The target is a sulfurtransferase of the TusA family from Bacillales.

Target sequence: MSEPTVTESVDARGSYCPGPLMELVKTIKSAQVGDVIEILSNDEGSAKDIPVWVKKMKHELVYRKKVNDYWKIAIRKKH

Starting nanobody, numbered sequentially along the chain: QVQLQESGGGLVQAGGSLRLSCAASGNIDSIFVMGWYRQAPGKERELVASIFISGNAIYADSVKGRFTISRDNAKNTVYLQMNSLKPEDTAVYYCAADDFDDFYKLIERSDDADYWGQGTQVTVSS

The predicted pose of the binder on its target:
Amino acid sequence: MSEPTVTESVDARGSYCPGPLMELVKTIKSAQVGDVIEILSNDEGSAKDIPVWVKKMKHELVYRKKVNDYWKIAIRKKH
Amino acid sequence: QVQLQESGGGLVQAGGSLRLSCAASGNIDSIFVMGWYRQAPGKERELVASIFISGNAIYADSVKGRFTISRDNAKNTVYLQMNSLKPEDTAVYYCAADDFDDFYKLIERSDDADYWGQGTQVTVSS
């Protein structure tokens, strides 16, 4: 199964918690339902908190993978 | 509705330690971030520490290395271990919490969290 097309990719590398999650939240608010938003982060705390937030807010975690020294995390806006 | 109940405040000599507790009750599934603010007489309320549901923590520079925030999800309780206390730590300490959809209030130190406790006095004598 192929990965979906990313609608917008946000580079939050260099930011610490809560920066990356805040960028994701701002981007989701302006996105359309069905959009796939990717966030890049090298902050380990953010990599843990983003999936928790996504699940509780009933969005979809599309992938969460570590690439070299940072994380790629993609979510699909469901509502 | 969420209720926050602080405990553990008191009088301690400089160099001493105290452990504050904040128990959450009510609609606790909505809470993403909990933390502690403090307000000394004549001063503005300031963020001391906050902790996410994942266990990640943020500290004010003035308390780094001396204070530790922790979370017991089974008890819905957050703790603030305060070591190496100084007279300038004297303040009323308030437990605070934010919901998932506006968690940034505690993070941005806006002093406008979704829920507040009644406060507990910490007094550090020299």

All structures and changes in binding reported here are predictions, not measurements.

## Variant 1

With D29Y, F52W and I107V, predicted binding falls. In the starting design, CDR1 residue D29 only grazes target K56, F52 in CDR2 lies against target C17, P18 and D49, and I107 in CDR3 meets P18. The variant has no reliable pose, so the loss cannot be traced to one mutation. The starting design remains the current lead.

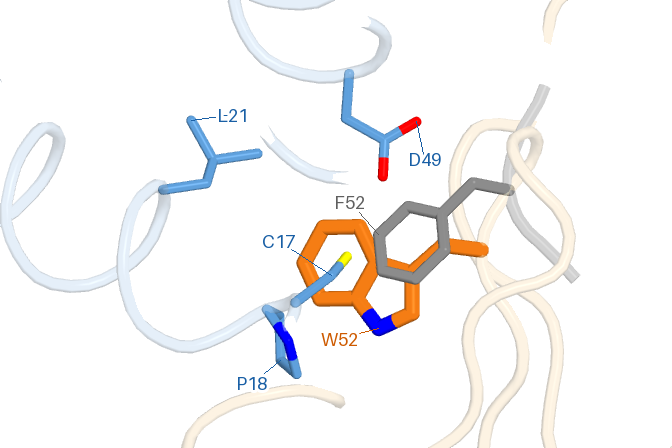
F52W beside target C17, P18, L21 and D49, with the old side chain gray, the new one orange and target residues blue. Only one of the repeated predictions is pictured each time, with dashes for its possible hydrogen bonds; the text follows the consensus of the predictions, so the two can differ.

## Variant 2

Under F52K, modelled binding is worse, and no dependable pose emerges. Lysine could in principle pair with target D49, but it lacks the flat ring that covers C17 and P18, which suggests that this site favors packing over charge. F52 is kept.

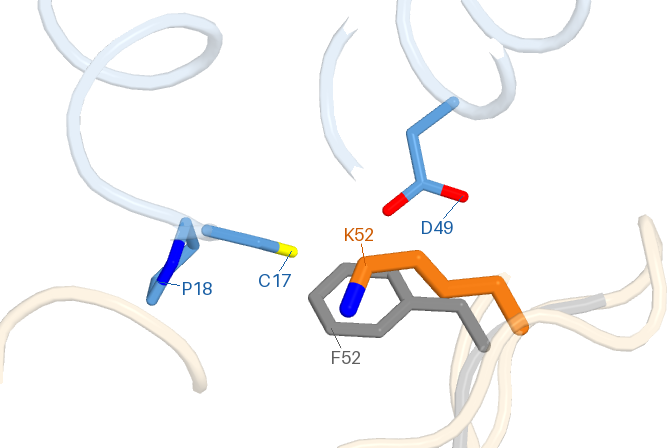
F52K with target C17, P18 and D49.

## Variant 3

The D29N and E108P variant shows essentially unchanged predicted binding. N29 skims target K56 as D29 does, while proline in CDR3 gives up the contact of E108 with target M22. Binder F32 picks up V52 and K56 from F100, which gains L21 as F103 loses it. These rearrangements bring no net benefit, and neither mutation is retained.

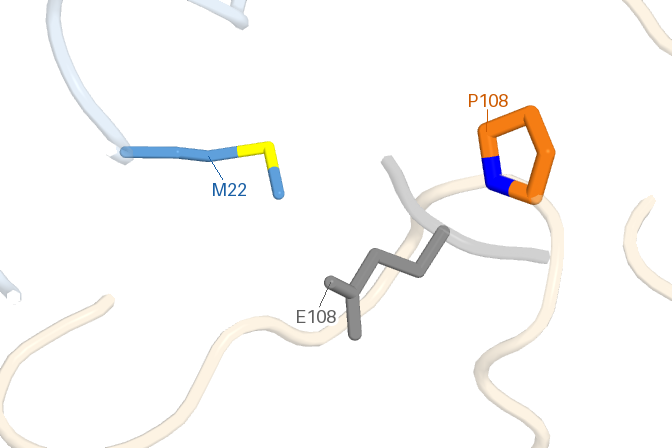
E108P with target M22.

## Variant 4

Combining S54D, F100Y and D101T likely gives a looser binder than the current lead. In the lead, S54 of CDR2 hydrogen-bonds to target D49, while in CDR3, F100 rests on target V52, W53 and K56, and D101 on M57. An aspartate facing D49 may be repelled, but without a credible pose the three effects cannot be separated. All are discarded.

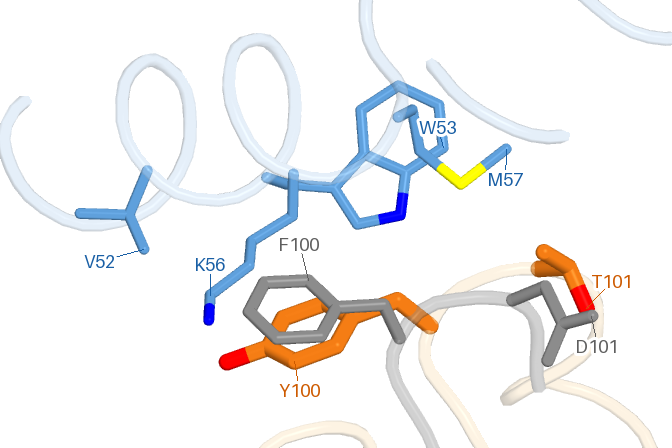
F100Y and D101T with target V52, W53, K56 and M57.

## Variant 5

For S54T with I107F, the predicted outcome is a large gain of affinity. Threonine preserves the hydrogen bond to target D49 and adds packing against K48, D49 and V52, plausibly through its extra methyl group. F107 meets target P18 as isoleucine does, and binder Y104 now reaches M22. The mutations share the credit, and the variant becomes the current lead.

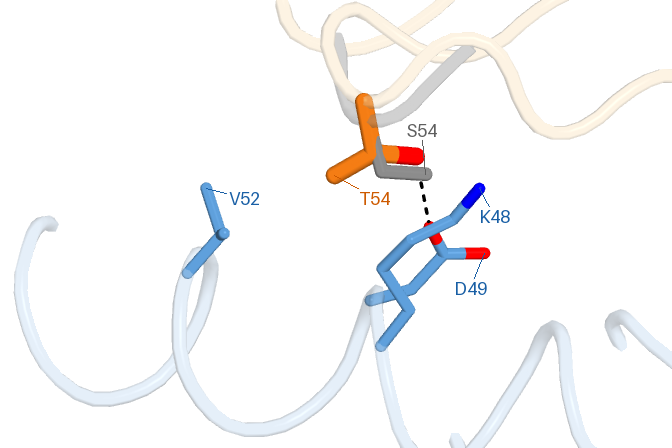
S54T with target K48, D49 and V52.

## Variant 6

Owing to F103S, the modelled complex weakens sharply. In the lead, this CDR3 phenylalanine covers a hydrophobic helical patch formed by target L21, M22, V25 and W53. The variant cannot be placed with confidence, probably because a small polar side chain leaves that patch unfilled. The lead stands.

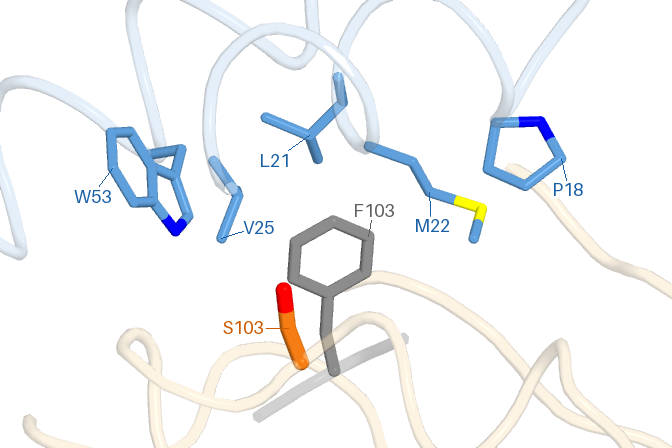
F103S with target P18, L21, M22, V25 and W53.

## Variant 7

With I53V, F103W and Y104M, predicted binding rises. The larger ring of W103 keeps target L21, M22 and V25 and trades W53 for P18. M104 still lies against M22 but lacks the tyrosine's hydrogen bond to target K29, and the shorter V53 in CDR2 almost loses touch with target V52. Tryptophan is a plausible source of the gain, although this variant does not isolate it. All three mutations enter the lead.

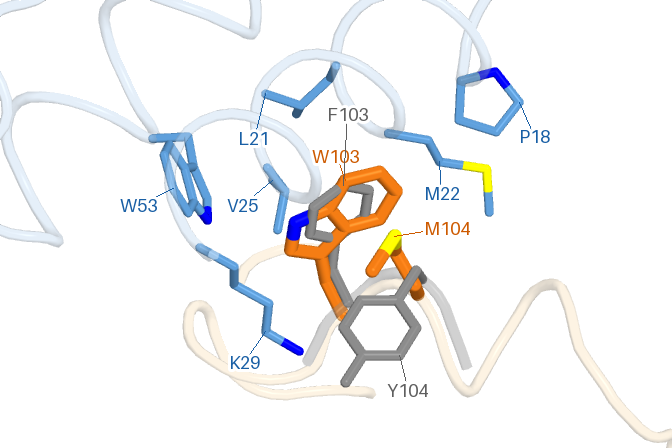
F103W and Y104M with target P18, L21, M22, V25, K29 and W53.

## Variant 8

Under F52Y, computed binding is much worse. Both rings contact target C17 and D49, so the contacts do not explain the loss. The added hydroxyl may be crowded or poorly solvated, and aromatic character alone appears insufficient here. The lead keeps phenylalanine.

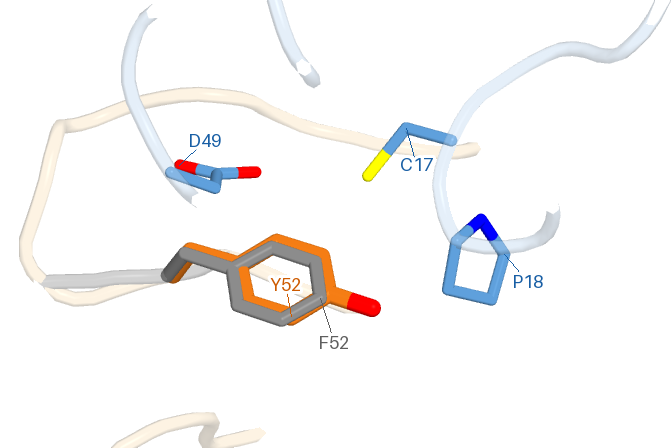
F52Y with target C17, P18 and D49.

## Variant 9

The T54N and I58T variant shows far poorer predicted binding. It alters two CDR2 contacts, that of T54 with target K48, D49 and V52, and that of I58 with the target loop at C17 and P18. Both replacements reduce nonpolar surface, which may matter, but no trustworthy pose is available to distinguish their effects. Neither is adopted.

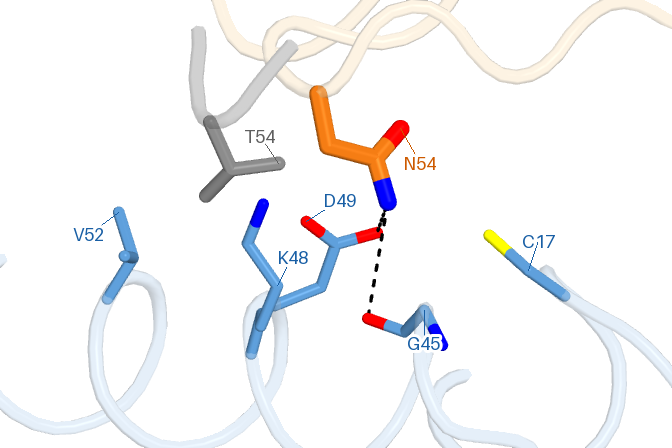
T54N with target C17, G45, K48, D49 and V52.

## Variant 10

Pairing I58N with W103F likely loosens binding relative to the current lead. N58 hydrogen-bonds to the backbone of target C17 and still packs against that residue, but loses P18. F103 likewise leaves P18 and returns to W53. Binder F52 gains P18 and binder N56 gains C17, yet the new contacts evidently do not compensate. The lead is unchanged.

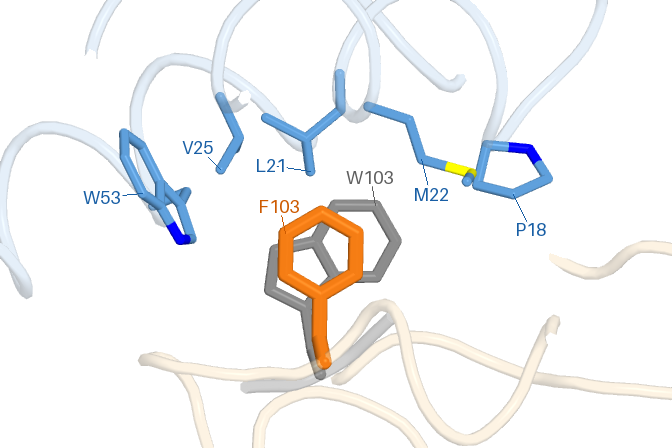
W103F with target P18, L21, M22, V25 and W53.

## Variant 11

For F100L, the predicted outcome is a large loss of affinity. Leucine retains the backbone hydrogen bond to target W53 and the contact with K56, but no longer packs against V52 or W53. Binder D29 also loses a backbone hydrogen bond to K56. A broad ring seems necessary to span this helical surface, and F100 stays.

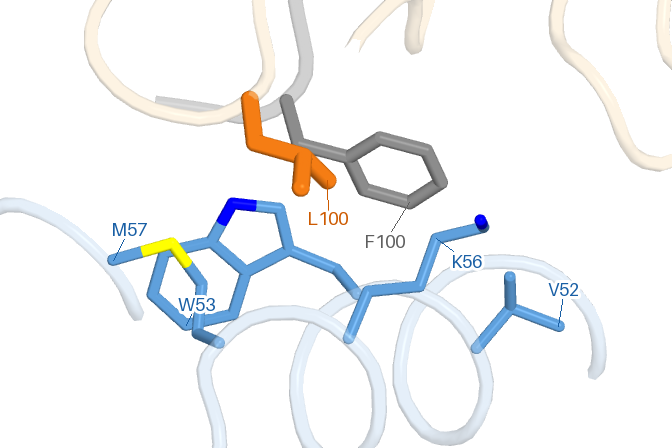
F100L with target V52, W53, K56 and M57.

## Variant 12

Owing to F52Y, T54W and F100H together, the computed complex weakens greatly and has no convincing pose. F52Y is already unfavorable alone. In addition, tryptophan removes the hydroxyl that bonds to target D49, and histidine offers V52 and W53 a smaller, more polar ring. Their separate costs are unknown, and none is carried forward.

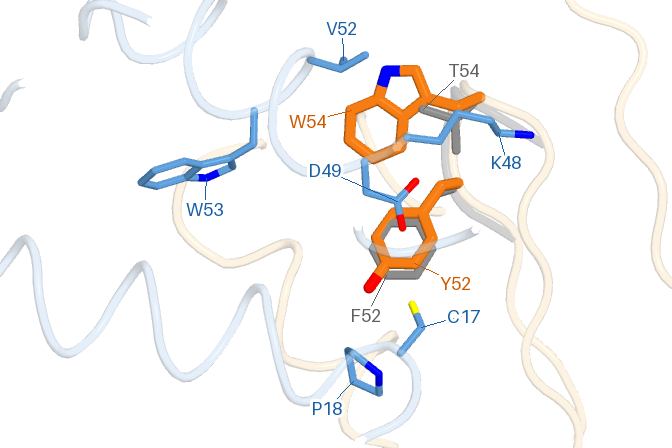
T54W and F52Y, laid onto the earlier design's pose, with target C17, P18, K48, D49, V52 and W53.

## Variant 13

With T54S and W103F, predicted binding falls steeply. Serine keeps the hydrogen bond to target D49 and the contact with K48, but loses the packing against D49 and V52. F103 again exchanges P18 for W53. The drop exceeds that of variant 10, which also carries W103F, hinting that the threonine methyl matters. Both reversions are rejected.

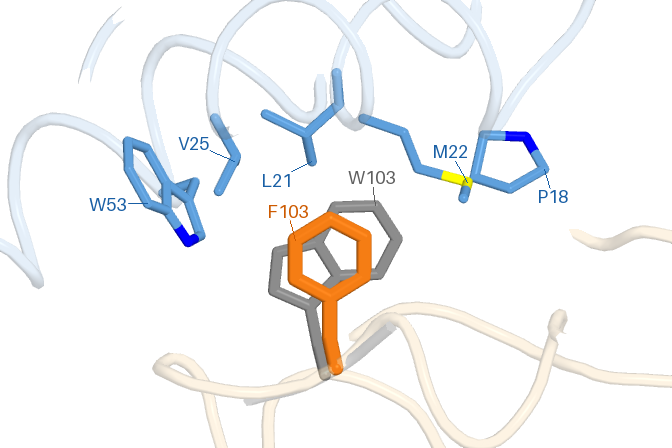
W103F with target P18, L21, M22, V25 and W53.

## Variant 14

Under M34T, modelled binding is better. Neither methionine nor threonine at this CDR1 position makes a persistent contact with the target, so the contacts offer no explanation. An indirect effect on the neighboring binder loops is possible. This variant becomes the current lead.

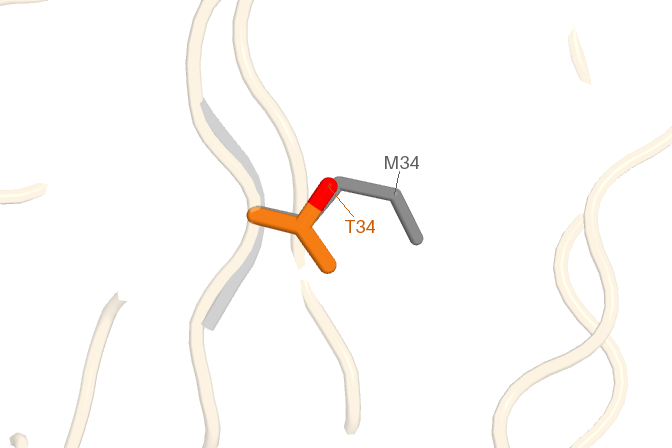
M34T, with no target residue close enough to be drawn.

## Variant 15

The W103F variant shows poorer predicted binding. Phenylalanine keeps target L21, M22 and V25 and regains W53, but gives up P18, while binder F107 loses M22. With the mutation now isolated, the larger ring appears to suit this patch better. W103F may therefore explain much of the loss in variant 10, leaving the effect of I58N uncertain. Tryptophan is retained.

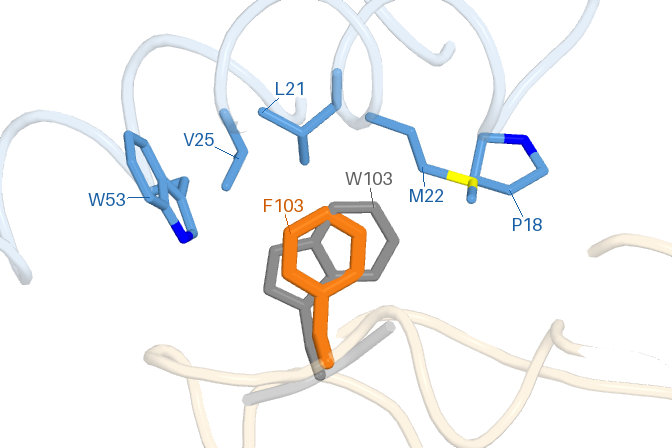
W103F with target P18, L21, M22, V25 and W53.

## Variant 16

T54L likely makes the binder far looser than the current lead. Leucine still packs against target K48 and V52, and binder F52 gains P18, but both the hydrogen bond and the packing with D49 disappear. Nonpolar bulk apparently cannot replace a hydroxyl beside this carboxylate, and T54 is kept.

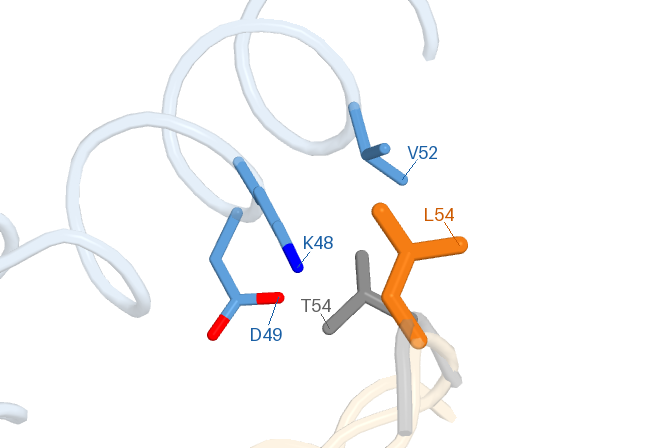
T54L with target K48, D49 and V52.

## What the predictions favor

The best design overall is variant 14, which carries M34T, I53V, S54T, F103W, Y104M and I107F. It has a confidently modelled interface and is predicted to bind far better than the starting nanobody.

Final sequence: QVQLQESGGGLVQAGGSLRLSCAASGNIDSIFVTGWYRQAPGKERELVASIFVTGNAIYADSVKGRFTISRDNAKNTVYLQMNSLKPEDTAVYYCAADDFDDWMKLFERSDDADYWGQGTQVTVSS

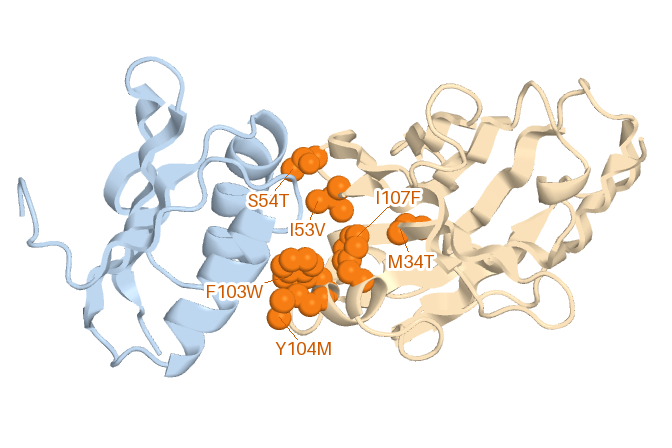
The final complex, with the target pale blue, the binder pale orange and side chains that differ from the start as orange spheres.

The predictions favor large hydrophobic side chains from CDR3. Tryptophan at binder position 103 covers target P18, L21, M22 and V25, flanked by M104 and F107, whose individual contributions are untested. Phenylalanine at 100 spans target V52, W53 and K56, and F32 of CDR1 adds packing on L21 and W53.

In CDR2, they favor a close fit around target D49 and the C17–P18 loop. Position 54 is best served by threonine, which combines a hydrogen bond with compact packing, and position 52 by phenylalanine. Binder N56 supplies a second hydrogen bond to D49, and I58 covers the loop. Away from the target, threonine at 34 is preferred to methionine for reasons that remain unclear.

The clearest changes to avoid are those predicted to weaken binding on their own: a smaller side chain at 103, leucine at 100 or 54, and lysine or tyrosine at 52.